# Fitting a helical minibinder to a mannitol-specific enzyme IIA

A surface that mixes exposed hydrocarbon with charged groups poses a chemical problem: a binder must cover the nonpolar side chains without stranding a charge away from water or a partner. One such surface lies on the mannitol-specific phosphotransferase enzyme IIA component from Eubacteriales, where leucines, a methionine and a phenylalanine sit among histidines and glutamates. All structures and binding outcomes described here were computed, and none was measured.

Target sequence, possibly a single domain of the protein: MFFKNKKKEEKKELLYRENIRVNCKSASKEEVIRQVGEMLVKSGYVDEPYVDAMVEREKSFSTFMGNGLALPHGVEAAKKDIKASGIAVMTFPEGVDWEGSTVNVVIGIAGVGEEHLEILSIIAEKMLDDTVAERLAKGDVDEVYAILTGKQFGDMSRGK

Starting binder of 63 residues: MESRRERLYRIGDRVIEEMERQGEIKDKELRRALRSFRRAVRNGDKEEAFLALIPLIILYKRR

In silico complex, binder last:
């Protein structure tokens, strides 16, 4: 049992339901980025300096993706403040002003190493489908969780 | 086997090619996304370039 060289159970899941907040009250872009960043801190994905990095990254290059989506994340230099890969989600039925565009779904992203781009890729691929974007903006916690993870509702078509 | 990122880059290349065939881009969000993509490519920032490619794909497909 001891000295075994196998995967440990230390790896966090990328998303837990407690990291999904639906029907949030609108606020300024910067406030929203800080709120989603603090969710990442509270869940142990990042240290506090990463939240400031998310705000600074948005100033130089907006993370608006279209389809009411924004993906705040830190710059490369801030990756030292990432403890584990994970995301946090906030939805805003009334929308958040994002430099003249409207955002209804904000997903804060932290990725260790190459996982950063992989997480972005997964979300981007899902958001190519306009119906997915609408379901995320309007769904409850369980629906948002299912769309973003796929695991719990299991790619039920594949499993059958 | 093509990775997810490779697939998204391939889709993005097709979108850019189609946009170049169509000429003037009137959609302000799409023009902004294209400028951001070109800037990220010029800067050699791999992460910024991938991130900027995503809105090009999304906004173009919504047309």
């Amino acid at each position: 049992m001891f000295f075994k060289n196998k995967k440990k159970e230390e790896k966090k899941e990328l998303l837990y339901r407690e990291n999904i907040r639906v029907n949030c009250k609108s606020a300024s872009k910067e406030e929203v980025i800080r709120q989603v960043g603090e969710m990442l801190v509270k869940s142990g994905y990042v240290d506090e300096p990463y939240v400031d990095a998310m705000v600074e990254r948005e100033k130089s290059f907006s993370t608006f993706m279209g389809n009411g989506l924004a993906l705040p994340h830190g710059v490369e230099a801030a990756k030292k403040d990432i403890k584990a890969s994970g995301i946090a989600v906030m939805t805003f039925p009334e929308g958040v002003d994002w430099e003249g565009s409207t955002v209804n779904v904000v997903i804060g992203i932290a990725g260790v190493g190459e996982e950063h781009l992989e997480i972005l890729s997964i979300i981007a691929e899902k958001m190519l489908d306009d119906t997915v974007a609408e379901r995320l903006a309007k769904g409850d916690v369980d629906e948002v969780y299912a769309i973003l993870t796929g695991k719990q509702f299991g790619d039920m078509s594949r499993g059958k | 086997m093509e990775s997810r990122r490779e697939r998204l880059y391939r889709i993005g290349d097709r979108v850019i090619e189609e946009m170049e065939r169509q000429g003037e881009i009137k959609d302000k969000e799409l023009r902004r996304a294209l400028r951001s993509f070109r800037r990220a490519v010029r800067n050699g920032d791999k992460e910024e370039a991938f991130l900027a490619l995503i809105p090009l794909i999304i906004l173009y497909k919504r047309r």

The binder's first helix faced the target helix running through Glu114, Glu118 and Glu125. Its second helix lay against the target loop bearing Phe61 and Phe64, while its third stretched from the target's His73 and Leu117 toward Met65, Asn67 and Leu128. Each step made one or more replacements in the parent sequence, meaning the best design up to that point.

## Helix 3 and its neighbors at the target's His73 and Leu117

The modeled complex suggested that E47I+I54V loosened binding relative to the parent sequence. The binder's Glu47 had formed a salt bridge with the target's Lys79, but also sat near the like charge of Glu76. Isoleucine gave up both interactions and rested on the target's His116 and Leu117, while the binder's Val54 kept the contacts with Met65 and Ala124. Removing a repulsion was therefore not enough in this pair, and the parent was retained.

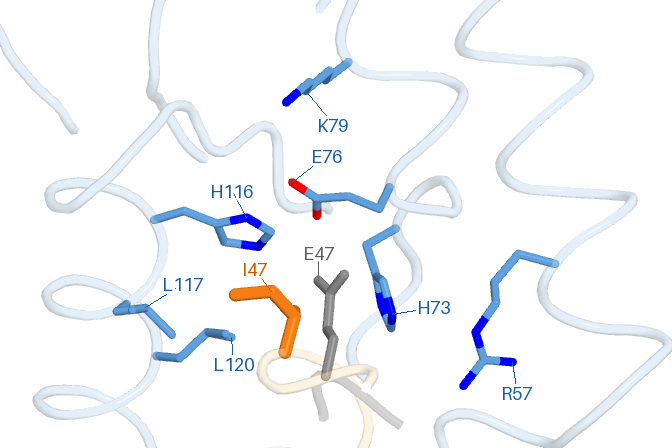
E47I is shown near the target's Glu76, Lys79, His116 and Leu117, with the old side chain gray, the new one orange and target residues blue. Dashes in these pictures mark polar contacts in a single prediction; the text follows the consensus of the predictions, so the two can differ.

In the E29N+R32E+E47F variant, the predicted hold on the target was stronger. Phe47 of the binder lay against the target's His73, His116, Leu117 and Leu120, a patch well suited to a broad, uncharged ring. On helix 2, Asn29 stayed on the target's Phe64, Glu32 only grazed Phe61, and both positions lost their hydrogen bonds to Ser101. The ring was a plausible source of the gain, although this step did not isolate it. All three replacements entered the parent sequence.

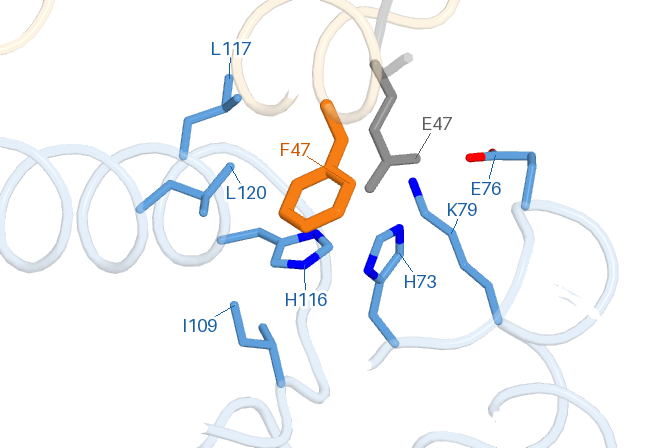
E47F is shown with the target's His73, His116, Leu117 and Leu120.

Owing to R5K+I54V, the modeled complex weakened. Lysine preserved the first helix's salt bridge to the target's Glu114 and its contact with Leu117, and valine still touched Met65 and Ala124. The contacts offered no clear explanation for the decline, and neither replacement was kept.

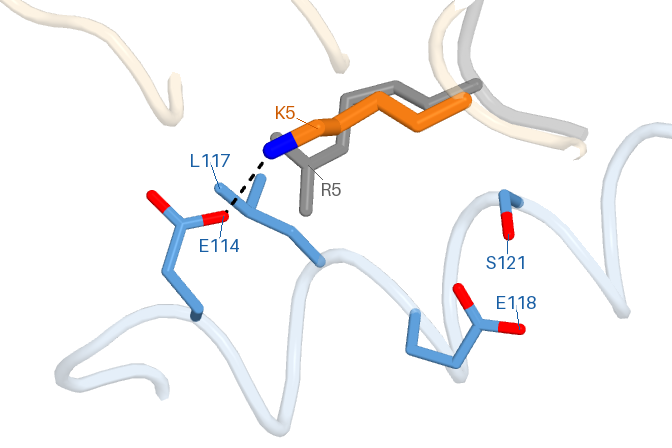
R5K is shown beside the target's Glu114 and Leu117.

Carrying F47V+F50N+L51F, the binder was predicted to bind worse than the parent sequence. Of the ring's former partners on the target, Val47 reached only His116. Asn50 kept Leu117 but lost Leu120 and Ser121, whereas the larger Phe51 added Ile109 and His116 to the leucine's contacts. Extra bulk at one position apparently could not repay the loss of two neighboring rings.

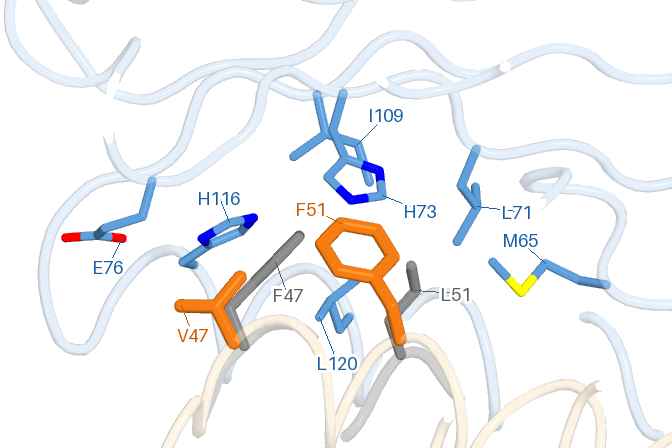
L51F and F47V are shown among the target's Met65, Leu71, His73, Ile109, His116 and Leu120.

## The target's Phe61 and His116 surfaces

The model indicated that S36D loosened binding. Ser36, on the binder's second helix, had rested against the target's Phe61, which aspartate scarcely touched. A carboxylate is costly to strip of water and gains little from an aromatic face, which probably explained the result. Serine stayed.

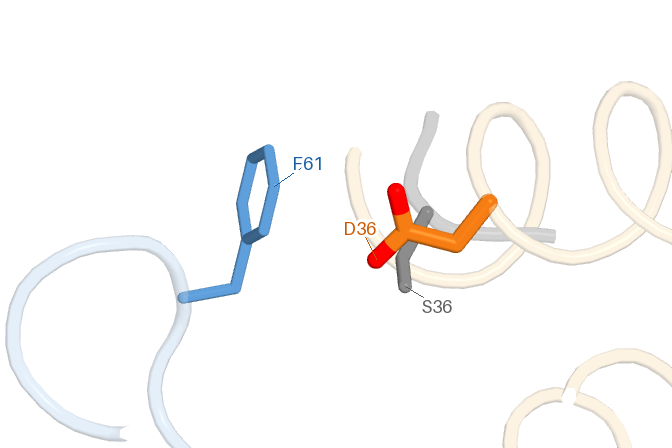
S36D is shown next to the target's Phe61.

In the F47Y variant, the computed grip on the target was weaker. Tyrosine met the same target residues as phenylalanine, but the binder's Leu51 lost contact with Leu71, and its Arg39 with Phe61. The added hydroxyl may have been awkward to accommodate, shifting the surrounding fit.

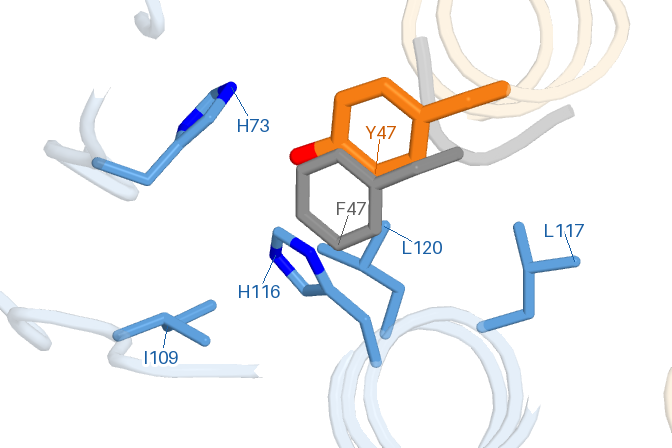
F47Y is shown against the target's His73, His116, Leu117 and Leu120.

With F47M, the predicted complex weakened. Methionine retained the target's His116 and Leu117 but missed His73 and Leu120, and the binder's Leu51 again parted from Leu71. A flexible nonpolar chain seemed unable to cover the patch as the flat ring did, so Phe47 remained.

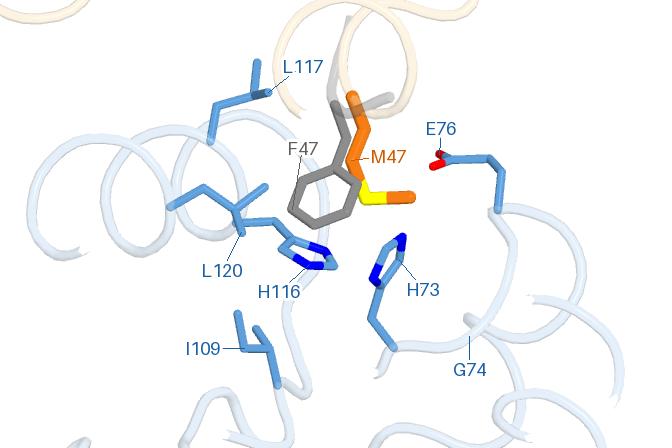
F47M is shown with the target's His73, His116, Leu117 and Leu120.

## The target helix around Ser121

Carrying N29Q+F50W, the binder was expected to bind far worse than the parent sequence. Gln29 touched the target's Phe64 just as asparagine had. The binder's Phe50 had spanned Leu117, Leu120 and Ser121 on the target helix, but tryptophan lost Leu117, and the binder's Ser36 came away from Phe61. The larger ring may have disturbed how the binder sat, although a contribution from Gln29 could not be excluded.

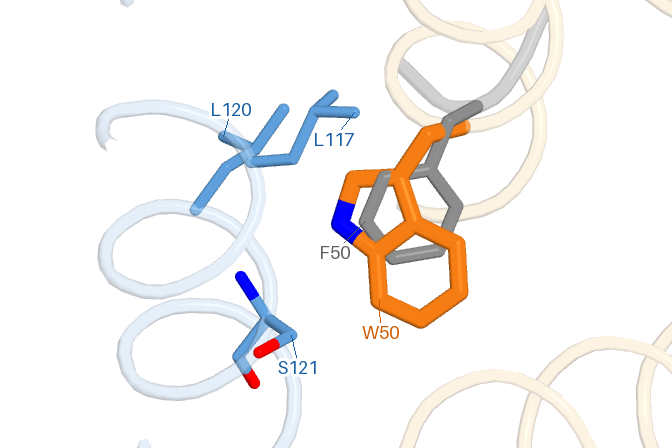
F50W is shown facing the target's Leu117, Leu120 and Ser121.

The modeled complex suggested that R4A+F50W+L59H greatly loosened binding. Arg4 of the binder had bridged the target's Glu118 and Glu125 while lying across Ser121 and Ile122; alanine lost the salt bridges and made only glancing contact. Trp50 now held Leu117 alone, and His59 lacked the leucine's contact with the target's Gly66. Tryptophan had thus appeared in two large declines, but any of these losses could have contributed here. The parent sequence stood.

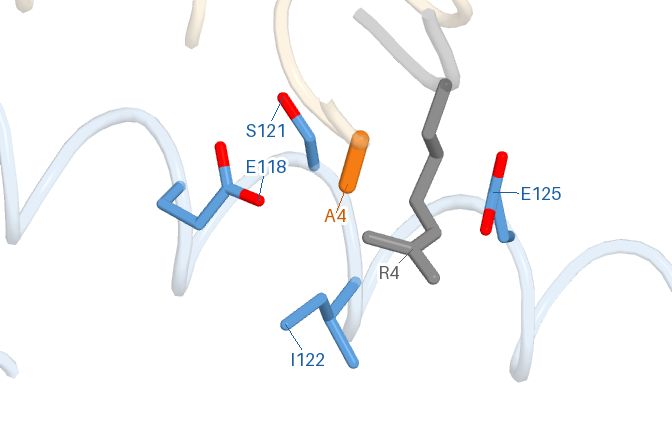
R4A is shown opposite the target's Glu118, Ser121, Ile122 and Glu125.

## Helix 3 over the target's Met65

In the L51I variant, the predicted hold was essentially unchanged. The binder's Leu51 had touched the target's Met65, Leu71, His73 and Leu120, of which isoleucine kept His73 and Leu120. The contacts with Met65 and Leu71 appeared dispensable at this position, but with no gain, leucine was retained.

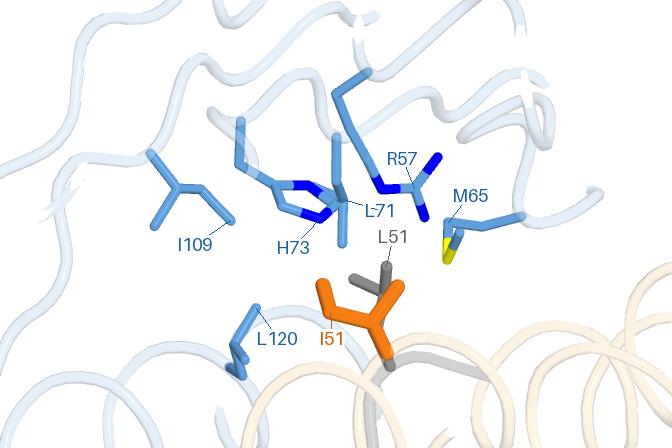
L51I is shown among the target's Met65, Leu71, His73 and Leu120.

With L51V+I54V, the modeled complex held together much as before. Val51 likewise kept the target's His73 and Leu120, and Val54 added Leu120 to its contacts with Met65 and Ala124. Valine at binder position 54 had accompanied two earlier declines, so this result showed that it was tolerable in at least one setting. The pair was not carried forward.

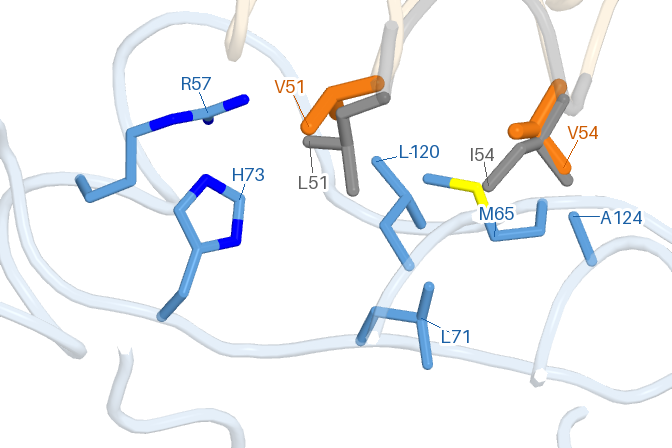
L51V and I54V are shown near the target's Met65, His73, Leu120 and Ala124.

Carrying P55A, the binder was predicted to bind better than the parent sequence. Both residues touched the target's Met65, and the new contacts arose elsewhere: the binder's Leu59 reached Met65, its Arg62 settled against Asn67, and its Arg35 met Phe61. Proline lacks the backbone amide hydrogen needed for regular helical bonding, so alanine probably let helix 3 lie more favorably along the target. Ala55 joined the parent sequence.

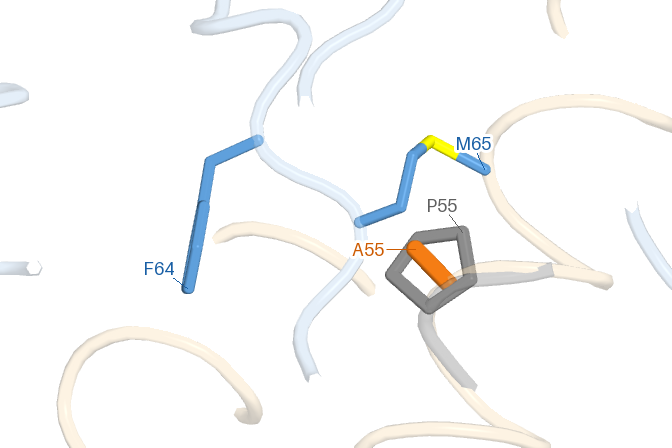
P55A is shown beside the target's Phe64 and Met65.

## Contacts near the target's Arg57, His73 and Asn67

The model suggested that R35Y+E48S sharply loosened binding. The binder's Glu48 had formed a salt bridge with the target's Arg57 and a hydrogen bond with His73. The shorter, neutral serine made neither, touching Phe61 instead, while Tyr35 failed to keep the arginine's contact with that same ring. Loss of the well-paired carboxylate was a likely cause, though the two effects were not separated.

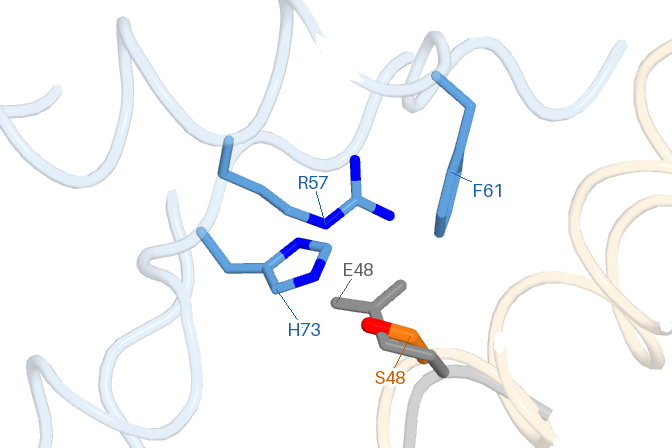
E48S is shown with the target's Arg57, Phe61 and His73.

In the R5H+A55V+R62W variant, the predicted hold was far weaker, and the binder could not be placed reliably on the target. In the parent, Arg5 had paired with the target's Glu114, Ala55 had touched Met65, and Arg62 had engaged Asn67 and Asp130. Without a trustworthy structure, the decline could not be traced to any one replacement, and all were discarded.

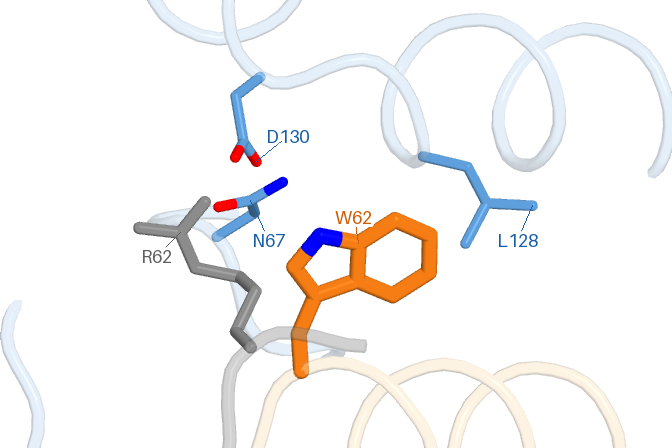
R62W is shown near the target's Asn67, Leu128 and Asp130.

Owing to F47L, the computed complex weakened. Leucine touched only the target's His116, leaving His73, Leu117 and Leu120 beyond its reach. Together with the methionine and tyrosine results, this implied that binder position 47 needed both the breadth of a ring and a nonpolar edge.

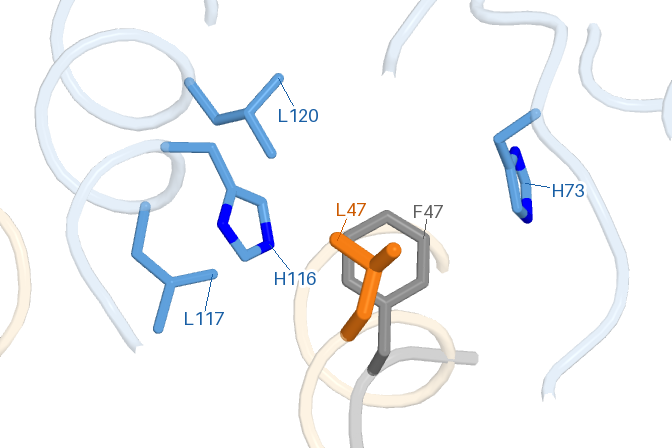
F47L is shown against the target's His73, His116, Leu117 and Leu120.

Carrying R39E+R62Q, the binder was expected to bind better than the parent sequence. Glu39 rested on the target's Phe61 as arginine had, and the binder's Glu32 now joined it there. Gln62 gave up the salt bridge to the target's Asp130, but kept the hydrogen bond to Asn67 and added one to that residue's backbone. An amide can both donate and accept hydrogen bonds, which may have suited this loop, although the charge reversal at position 39 could also have helped. Both replacements were adopted.

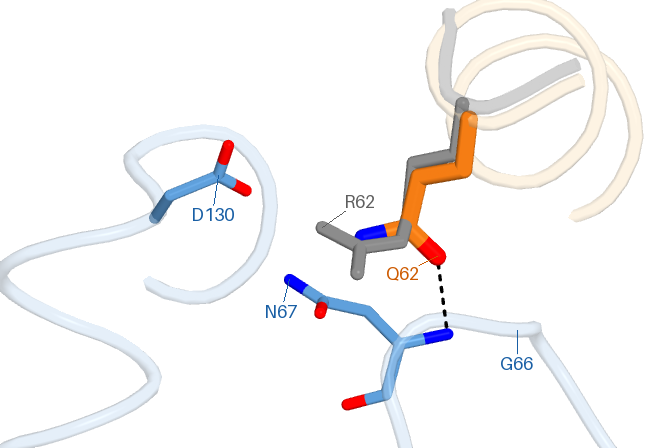
R62Q is shown with the target's Gly66, Asn67 and Asp130.

## Helices 1 and 2 at the rim

The modeled complex suggested that L8I+S36A left binding about the same. The binder's Ile8 still touched the target's Ser121, and Ala36 still touched Phe61. Elsewhere, the binder's Lys28 lost a hydrogen bond to the backbone of Glu99, and its Leu51 slipped off His73. The tolerance of alanine, unlike aspartate, suggested that position 36 suited a small neutral residue and did not need a hydroxyl. The parent sequence was retained.

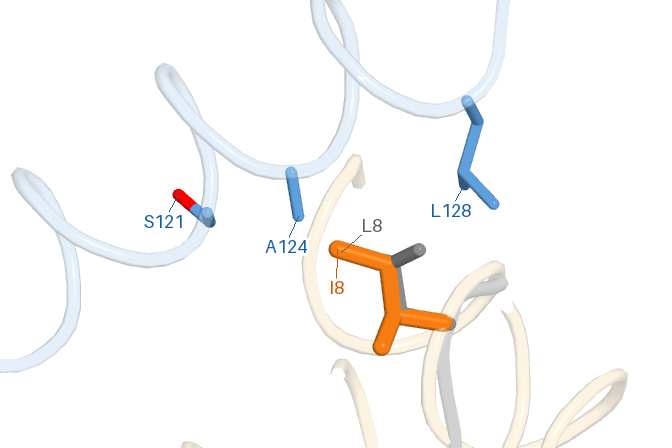
L8I is shown beside the target's Ser121 and Ala124.

In the K28R variant, the predicted hold on the target was about unchanged. Arginine made no stable contact in place of the lysine's hydrogen bond to the backbone of the target's Glu99. That bond was probably worth little, and lysine stayed.

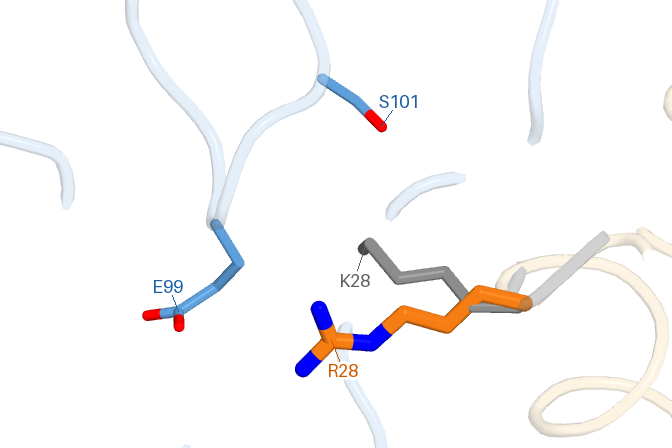
K28R is shown near the target's Glu99 and Ser101.

## The assembled interface

The best design carried E29N+R32E+R39E+E47F+P55A+R62Q. It was predicted to bind far better than the starting binder, and its interface was modeled with confidence.

Final binder sequence: MESRRERLYRIGDRVIEEMERQGEIKDKNLREALRSFREAVRNGDKFEAFLALIALIILYKQR

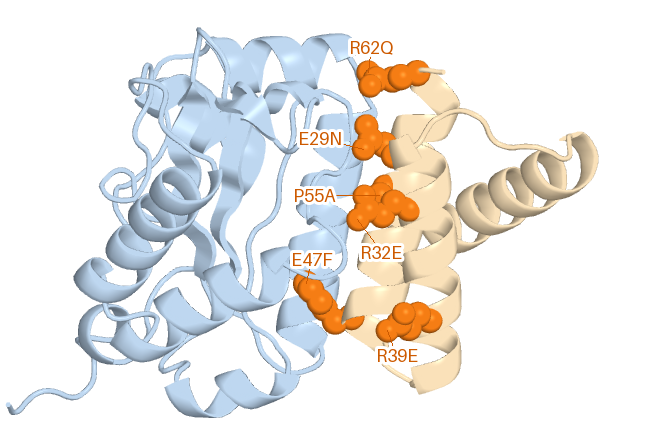
The whole final complex is shown with the target pale blue, the binder pale orange and the side chains that differ from the start as orange spheres.

The predictions favored a largely nonpolar third helix as the center of the interface. Binder position 47 was best served by phenylalanine across the target's His73, His116, Leu117 and Leu120, with tyrosine, methionine and leucine each falling short. Phenylalanine was also the safest choice at position 50, whereas position 51 accepted leucine or isoleucine and, alongside Val54, valine. Over the target's Met65, alanine was preferred to proline at position 55.

Around this center, the predictions favored polar groups with matching partners: Glu48 toward the target's Arg57 and His73, Arg4 and Arg5 toward its helical glutamates, and Gln62, adopted together with Glu39, toward Asn67. These preferences rested on combined replacements and were correspondingly less certain. The changes to avoid were aspartate at binder position 36, where a small neutral residue fitted against the target's Phe61, and, more tentatively, tryptophan at position 50 or short neutral side chains in place of Arg4 and Glu48.